# Mutations in a minibinder modelled against a bacterial DNA methyltransferase repair protein

Target, a bacterial methylated-DNA–protein-cysteine methyltransferase: MSQSIQYARFASPIGELLLAARGDRLCRLNMLDGPSDRRLPEGSEEGRSAFLDDVRAQLDAYFAGRSRSFGLLLSQEGTPFQVQVWTELARIPYGETISYAELARRVGSPKASRAVGGANGRNPIAVVVPCHRVIAADGRLGGFGGGCDRKLWLLQHEAQVAGREVPASWFSRENSRATSRADVVSP

Starting binder, 68 residues: ELRYELTENEKRQIVEESADEAVTERDLEEEIAFLRRMAREGPPEDAAWARAVARILEAELERRRRAR

Backbone model:
């Protein structure tokens, strides 16, 4: 908590994103007008930096389908359990998904799917830490901080770039109801 | 700090997820036990949210038991 935050906006296919850094570490990436109130600490300043420009360049490459990974230092702020979950998220390969139960197993808490789902939803650094790659075992998309429409977009994008089939279950009536809820950042 | 407490939207989401028919009573019992142990024996920073989640799951388990 020692360094002040610099932040920037980034226009993306999933809407306008907030990028925030402490020094040369990314600490926040979320939909600018998301359903959760993710206000930055007092004293945070919008600005440019070599680091934030690098973050933008890597996001550009990701959304264009030219890159499947991020080479960025992160500062993840959360409880020890949350950080443990987010660390395992980062290991889910591009274009792949796992279930909440499998994520719980990977964090060493196989009986804690709800708790793991909660931590997944609290991921402060969306896209780069791939919380969107966790879905229910039956194909329901589940929650995503910026709404189910954005989660679906990210999953389709990665599957298409990776040459993987897009499961029909992602477009089920249940997921369609979820994507029509107002968890969308795009103004 | 704010990351330790569940928001109202998060509570609503956990209620919905715990009520899913794919989630069995055994699943709820096992997760409640995990959360209560974490609250007692785990890092202090996890205790409050772990208790809050446990209470939601306990309420769902009770609802199911009354419905039987």
């Amino acid at each position: 908590m020692s360094q002040s935050i610099q932040y920037a906006r980034f226009a993306s296919p999933i809407g306008e994103l907030l990028l925030a850094a402490r020094g040369d570490r990314l600490c926040r990436l979320n939909m600018l007008d998301g359903p959760s109130d993710r206000r930055l600490p007092e004293g945070s300043e919008e600005g440019r930096s070599a680091f934030l420009d690098d973050v933008r360049a890597q996001l550009d490459a990701y959304f264009a389908g030219r890159s499947r990974s991020f080479g960025l230092l992160l500062s993840q702020e959360g409880t020890p359990f949350q950080v443990q979950v987010w660390t395992e998220l980062a290991r889910i390969p591009y274009g792949e998904t796992i279930s909440y139960a499998e994520l719980a197993r990977r964090v060493g808490s196989p009986k804690a799917s709800r708790a793991v789902g909660g931590a997944n939803g609290r991921n402060p650094i969306a896209v780069v830490v791939p919380c969107h790659r966790v879905i229910a075992a039956d194909g329901r998309l589940g929650g995503f901080g910026g709404g189910c429409d954005r989660k679906l977009w990210l999953l389709q994008h990665e599957a298409q770039v990776a040459g993987r089939e897009v499961p029909a279950s992602w477009f089920s009536r249940e997921n369609s109801r979820a994507t029509s809820r107002a968890d969308v950042v795009s103004p | 700090e704010l990351r330790y407490e569940l928001t109202e939207n998060e509570k609503r989401q956990i209620v919905e997820e715990s009520a899913d028919e794919a989630v069995t009573e055994r699943d709820l019992e096992e997760e409640i036990a995990f959360l209560r142990r974490m609250a007692r024996e785990g890092p202090p920073e996890d205790a409050a949210w772990a208790r809050a989640v446990a209470r939601i799951l306990e309420a769902e388990l009770e609802r199911r038991r009354r419905a039987r």

The starting binder lay across target Thr79, Pro80 and Phe81 and the stretch from Ser109 to Arg122, and also reached Arg140. The site combined nonpolar surface, exposed backbone and several positive charges. All structures and changes in binding described here were computed by a model, not measured. Each design was made from, and compared with, the best so far (the incumbent), and every mutation was in the binder.

## 1. Asp20Met + Asp46Glu

In the Asp20Met + Asp46Glu variant, the binder's predicted hold on the target was far weaker. No reliable pose emerged, and the starting design remained the incumbent. Loop residue Asp20 had formed a salt bridge with target Arg140, which methionine cannot make. Asp46, in helix 3, had hydrogen-bonded to target Thr79 and the Phe81 backbone, and glutamate may have been too long for that geometry. Either change could have been responsible.

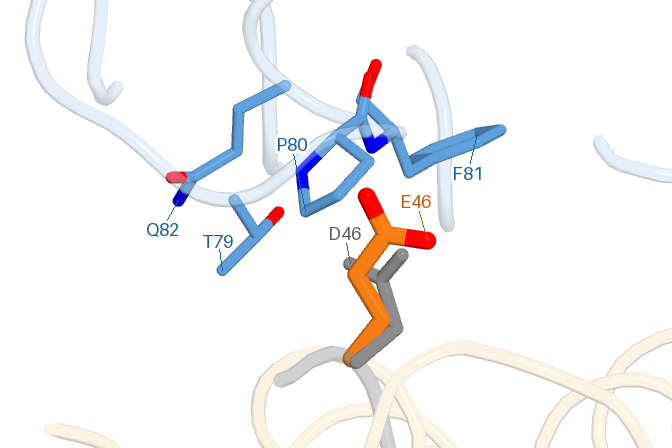
Asp46Glu on the incumbent's pose near target Thr79, Pro80 and Phe81, with the old side chain gray, the new one orange and target residues blue. The close-ups each come from a single predicted structure, whose polar contacts are dashed; a bond that most other predictions lack is treated as absent in the text.

## 2. Glu17Phe + Val23Ile + Glu31Ala

Against the target, Glu17Phe + Val23Ile + Glu31Ala made for a much worse predicted binder, which could not be placed with confidence. Glu17 had grazed target Arg114, and Val23 had rested against it. Glu31, in helix 2, had formed a salt bridge with that arginine and hydrogen bonds to the backbone of target Arg114 and Ala115. Alanine can do neither, making it the likeliest culprit, although it was not tested alone.

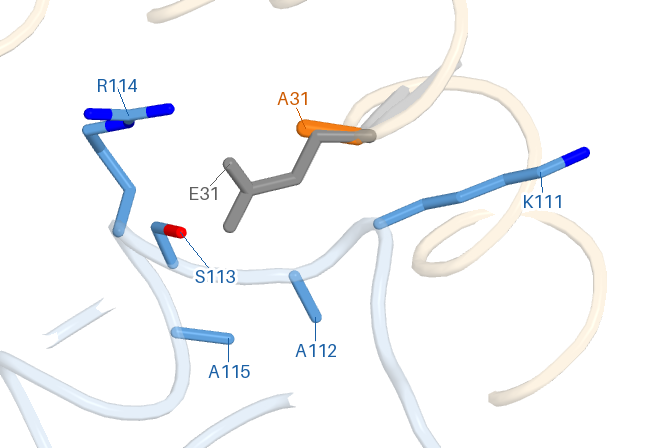
Glu31Ala on the incumbent's pose, with target Lys111 to Ala115.

## 3. Arg3Lys + Glu17Lys + Leu35Arg

Arg3Lys + Glu17Lys + Leu35Arg on the binder sent predicted binding sharply down from the incumbent, leaving no credible pose. Arg3 had made a backbone hydrogen bond to target Arg122 and lay near target Arg28, a like-charge pairing that lysine would retain. Glu17 and Leu35 had only brushed target Arg114 and Ala115, respectively. Adding positive charge beside an already basic surface plausibly caused repulsion.

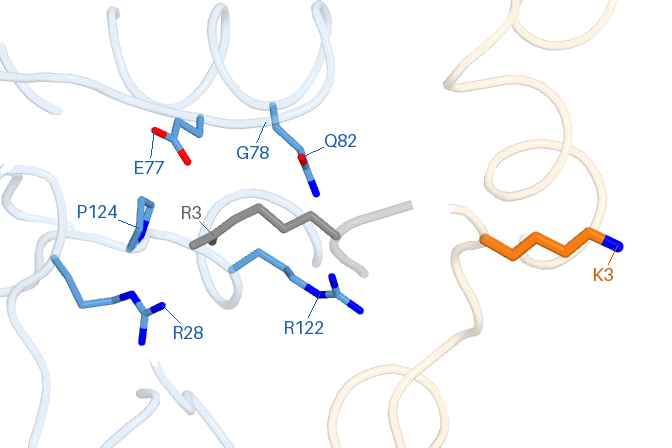
Arg3Lys on the incumbent's pose, with target Arg28, Gln82 and Arg122.

## 4. Asp27Glu + Asp46Lys

With Asp27Glu + Asp46Lys, the modelled hold was far weaker, and the binding mode was uncertain. Asp27, in helix 2, had been only marginally in contact with target Arg114 and kept its charge. Lysine at 46, however, could not accept the hydrogen bonds that aspartate had made around target Thr79 and Phe81, so it was the more probable cause.

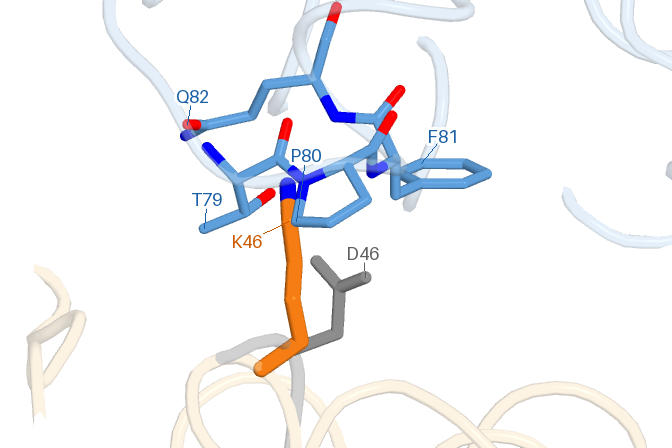
Asp46Lys on the incumbent's pose, with target Thr79 to Gln82.

## 5. Glu21Val + Val23Pro

Glu21Val + Val23Pro made for a better predicted binder and became the incumbent. Both positions lay in the loop between helices 1 and 2. Glu21 had lacked a steady contact, Val21 just reached target Arg140, and Pro23 rested on target Arg114 as valine had.

The larger change was a shift in pose. Binder Ile14 now met target Gly118, while binder Glu17 lay against target Gly142 and hydrogen-bonded to the Gly143 backbone. Binder Asp20 lost its salt bridge and instead bonded to the backbone of target Tyr100, Ala101 and Ala137. Proline may have stiffened the loop in a useful shape, but the two mutations were not separated.

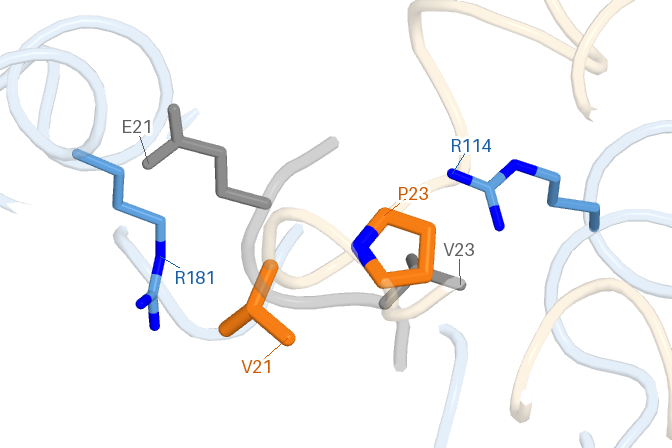
Glu21Val + Val23Pro, with target Arg114 and Arg181.

## 6. Asn9Asp

Asn9Asp alone brought predicted binding far below the incumbent's, with no dependable pose. Asn9, in helix 1, had made only glancing contact with target Pro35. The mutation kept the side chain's size and added a negative charge, and the contacts did not explain so large a loss.

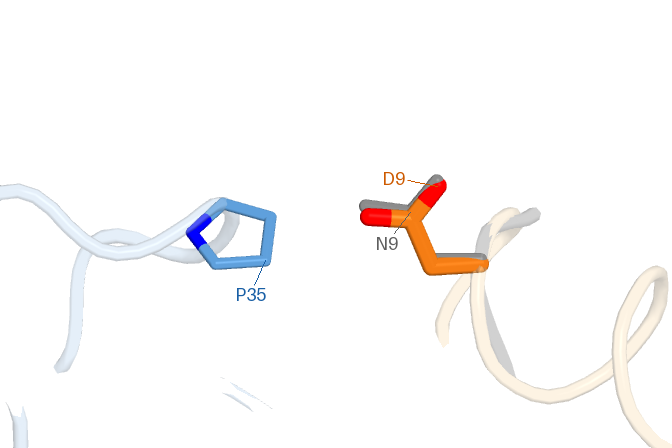
Asn9Asp on the incumbent's pose, beside target Pro35.

## 7. Val15Trp + Glu31Tyr

In the Val15Trp + Glu31Tyr variant, the computed hold was much weaker, and no convincing complex formed. Val15, in helix 1, had skimmed target Arg114, where tryptophan may have caused crowding. Tyrosine at 31 replaced the carboxylate that had bonded to the backbone of target Arg114 and Ala115 with a bulky ring, probably a poor fit there.

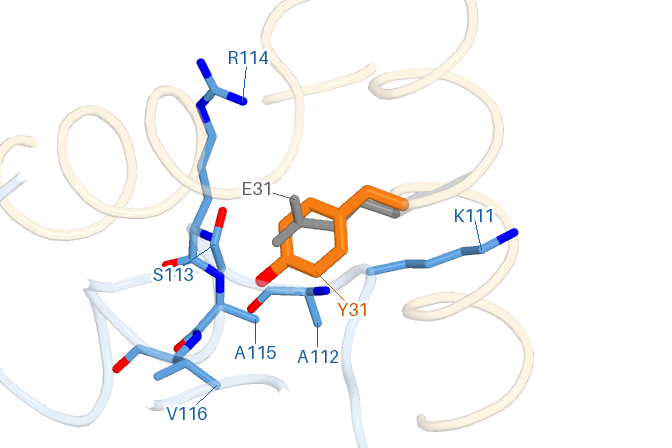
Glu31Tyr on the incumbent's pose, with target Lys111 to Val116.

## 8. Asp20Gly + Asp46Ser

Against the target, Asp20Gly + Asp46Ser gave a far worse predicted binder without a trustworthy pose. Glycine removed the side chain that had bonded to the backbone of target Tyr100, Ala101 and Ala137, and probably loosened the loop. Serine at 46 can hydrogen-bond, but is shorter than aspartate and uncharged, so it may not have engaged both target Thr79 and Phe81. Two polar anchors changed at once, so the loss could not be apportioned.

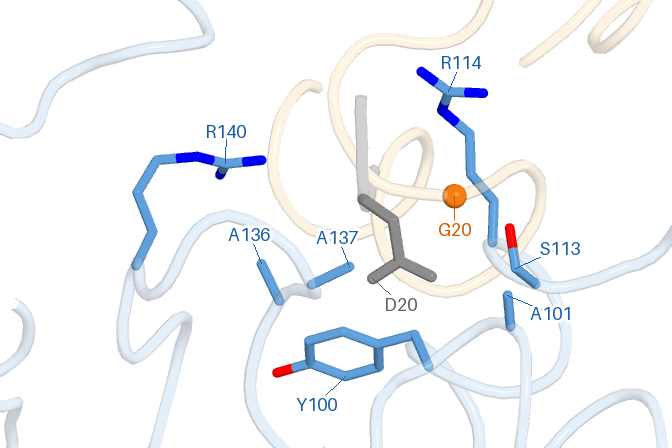
Asp20Gly on the incumbent's pose, with target Tyr100, Ala101, Ala137 and Arg140.

## 9. Glu30Leu

Glu30Leu on the binder lowered predicted binding steeply, and the pose became unreliable. Glu30, in helix 2, had formed a salt bridge with target Lys111. Leucine suits a helix but offers lysine no countercharge, so this single mutation suggested that the charge pair mattered.

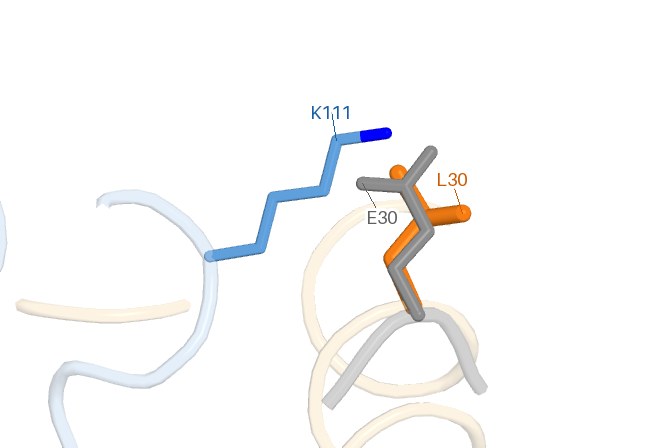
Glu30Leu beside target Lys111.

## 10. Asn9Thr + Glu31Met + Pro43Met

With Asn9Thr + Glu31Met + Pro43Met, the predicted hold was far weaker, and the model found no firm placement. Asn9 had been peripheral, near target Pro35, while loop residue Pro43 had sat against target Pro80. Methionine at 31 roughly preserved glutamate's reach but not its strong hydrogen bonding. This was consistent with a need for the carboxylate, though the other mutations may have contributed.

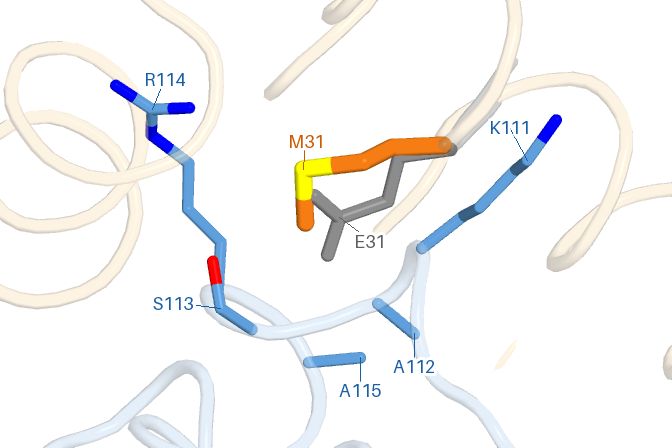
Glu31Met on the incumbent's pose, with target Lys111 to Ala115.

## 11. Asn9Ser + Glu16Gln + Glu30Ala

Asn9Ser + Glu16Gln + Glu30Ala made for a much poorer predicted binder, whose pose was unresolved. Asn9 and Glu16 had only grazed target Pro35 and Arg140, respectively. Ala30 removed the salt bridge partner of target Lys111, echoing design 9, but position 9 had also proved sensitive on its own.

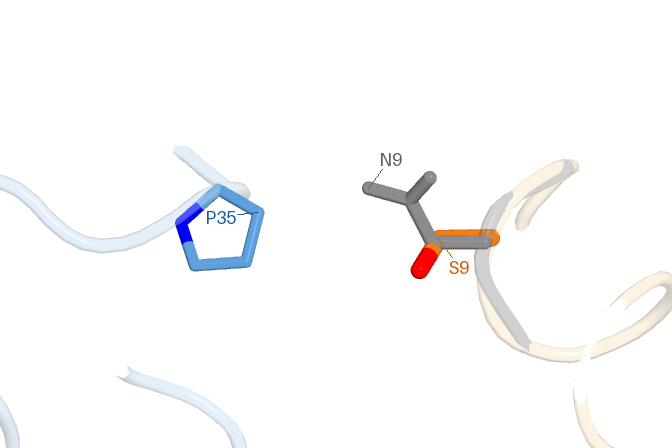
Asn9Ser on the incumbent's pose, beside target Pro35.

## 12. Gln13Glu + Glu45Lys

Gln13Glu + Glu45Lys took predicted binding far down from the incumbent, with no confident placement. Gln13, in helix 1, had hydrogen-bonded to the backbone of target Gly117. If it acted as a donor to the carbonyl, glutamate could not have replaced it. Lys45 reversed the charge of a helix 3 residue that had lain against target Pro80, and either change may have done the damage.

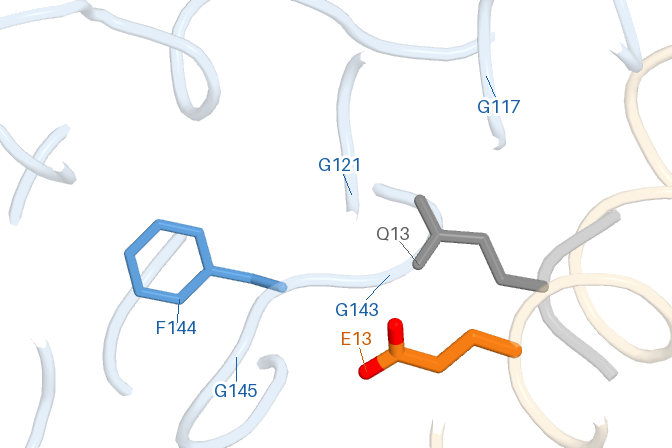
Gln13Glu near target Gly117, Gly121 and Gly143.

## 13. Gln13His + Arg63Glu

In the Gln13His + Arg63Glu variant, the predicted hold was stronger, and this design became the incumbent. His13 kept the hydrogen bond to the target Gly117 backbone, added one to the Gly143 backbone and lay against target Tyr100 and Gly143. A flat ring able to donate hydrogen bonds plausibly suited this glycine-rich surface, where the backbone is exposed. Position 63, in helix 3, had no steady contact before or after, but its charge reversal may also have helped against a basic site. Binder Pro43 lost contact with target Pro80.

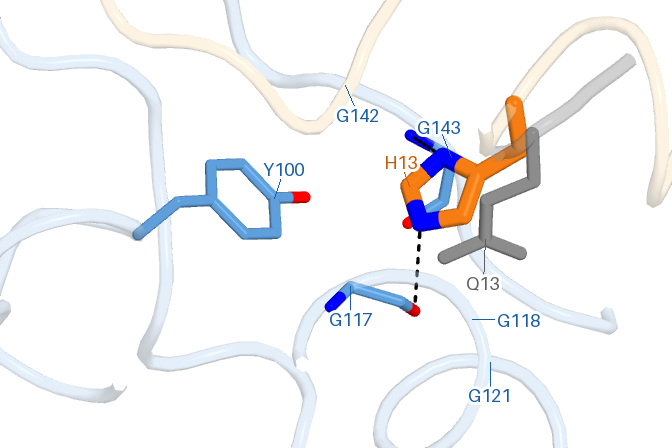
Gln13His with target Tyr100, Gly117 and Gly143.

## 14. Asn9Asp + Arg26Glu + Trp49Tyr

Against the target, Asn9Asp + Arg26Glu + Trp49Tyr made for a better predicted binder and was carried forward. Trp49, in helix 3, had covered target Phe81, Gly118, Ala119 and Arg122. Tyr49 lay against target Phe81 and Ala115 and hydrogen-bonded to the backbone of Ala115 and Ala119, apparently trading ring area for polar anchoring. Position 26, in helix 2, remained out of steady contact, and Asp9 only brushed target Pro35. Because Asn9Asp had been harmful alone in design 6, its effect seemed to depend on context.

Elsewhere, binder Tyr4 and Glu10 gained contacts with target Arg122, and binder Pro43 regained target Pro80. Binder His13 and Glu45 lost contact with target Tyr100 and Pro80, respectively. No single mutation could be credited.

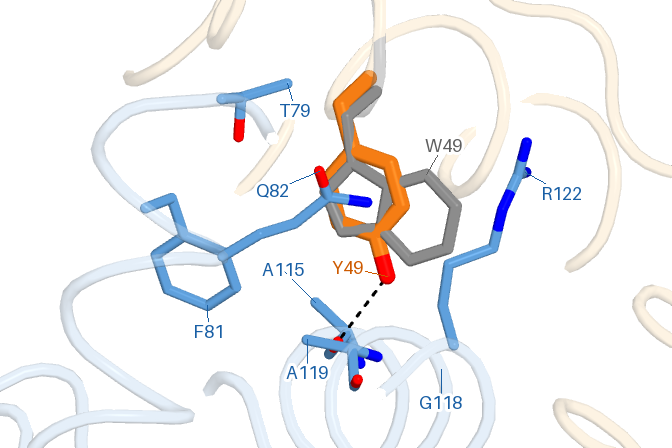
Trp49Tyr with target Phe81, Ala115, Ala119 and Arg122.

## 15. Ile56Leu

Ile56Leu on the binder raised predicted binding and gave a new incumbent. Neither side chain at this helix 3 position contacted the target steadily, so the effect was presumably indirect. Leucine favors helices more than isoleucine does and may have adjusted the binder's own packing. Binder Asp9 settled against target Pro35, and binder Ile14 and Leu28 against target Arg114. Binder Tyr4 stopped packing against target Arg122, and hydrogen bonds from binder Glu5 to target Arg122 and from binder His13 to target Gly117 were lost.

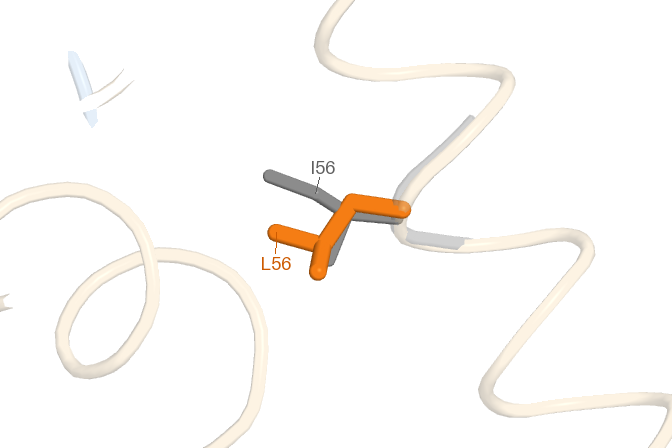
Ile56Leu, with no target residue near enough to be drawn.

## 16. Glu16Ile + Glu45Ala

In the Glu16Ile + Glu45Ala variant, the predicted hold was essentially unchanged, and the incumbent was retained. Ile16 skimmed target Arg114 as well as Arg140, which glutamate had also grazed. Ala45 rested on target Thr79 just as Glu45 had. Neither carboxylate appeared essential, unless opposing effects cancelled.

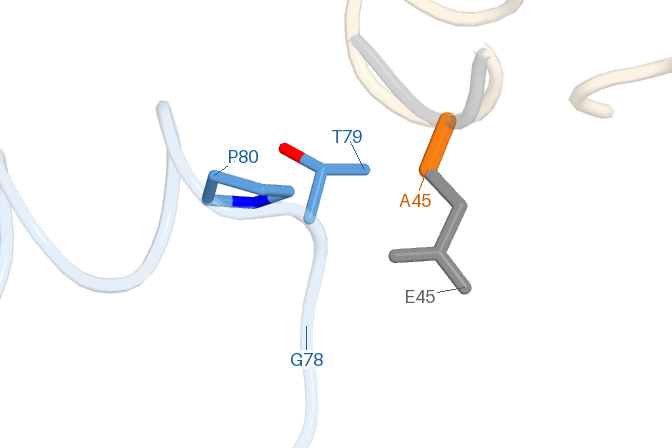
Glu45Ala with target Gly78, Thr79 and Pro80.

## 17. Glu10Arg + Asp27Glu

Glu10Arg + Asp27Glu made for a far worse predicted binder and was not kept. Glu10, in helix 1, had lain against target Arg122. Arg10 formed a salt bridge with target Asp37 but also sat near target Arg38 and Arg122, and repulsion probably outweighed the new pair. Position 27 had no steady contact in either form, although Asp27Glu was never tested alone. Binder Ala19 and Asp20 gained contacts with target Arg114 and Arg140, respectively, while binder Tyr4, Asp9 and His13 lost interactions with target Gln82, Pro35 and Gly121.

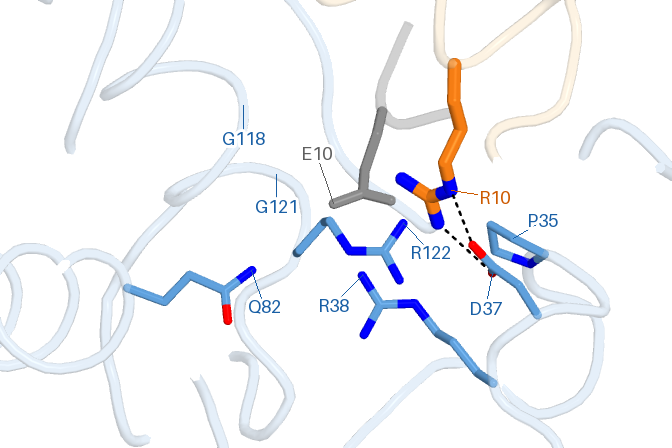
Glu10Arg with target Asp37, Arg38 and Arg122.

## The best design and what the predictions favor

Design 15 was the best overall, with a confidently modelled interface and far better predicted binding than the start. It carried Asn9Asp + Gln13His + Glu21Val + Val23Pro + Arg26Glu + Trp49Tyr + Ile56Leu + Arg63Glu.

Final sequence: ELRYELTEDEKRHIVEESADVAPTEEDLEEEIAFLRRMAREGPPEDAAYARAVARLLEAELEERRRAR

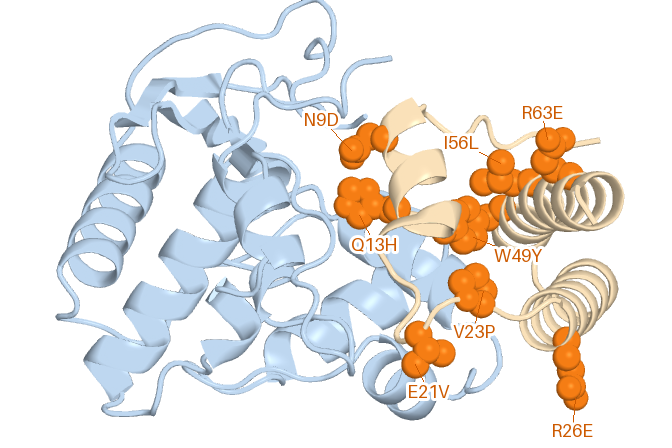
The final complex, with the target pale blue, the binder pale orange and side chains that differ from the start as orange spheres.

The predictions favored acidic binder residues that met the target's exposed backbone: Asp20 at target Tyr100, Ala101 and Ala137, Glu31 at target Arg114 and Ala115, and Asp46 at target Thr79 and Phe81. Every design that replaced one fared far worse, though always with other mutations present. They also favored binder Glu30 opposite target Lys111, which was tested in isolation, and Glu10 beside target Arg122.

Between these anchors, the favored designs placed hydrogen-bonding rings, with His13 on the target's glycine-rich surface and Tyr49 beside target Phe81 and Ala115. Nonpolar binder residues Ile14, Pro23, Leu28 and Leu57 surrounded target Arg114, and Leu56 helped without steady contact. Positions 16 and 45 appeared to tolerate nonpolar side chains. The predictions argued against adding positive charge near the target's arginines, and against removing or resizing the anchoring carboxylates.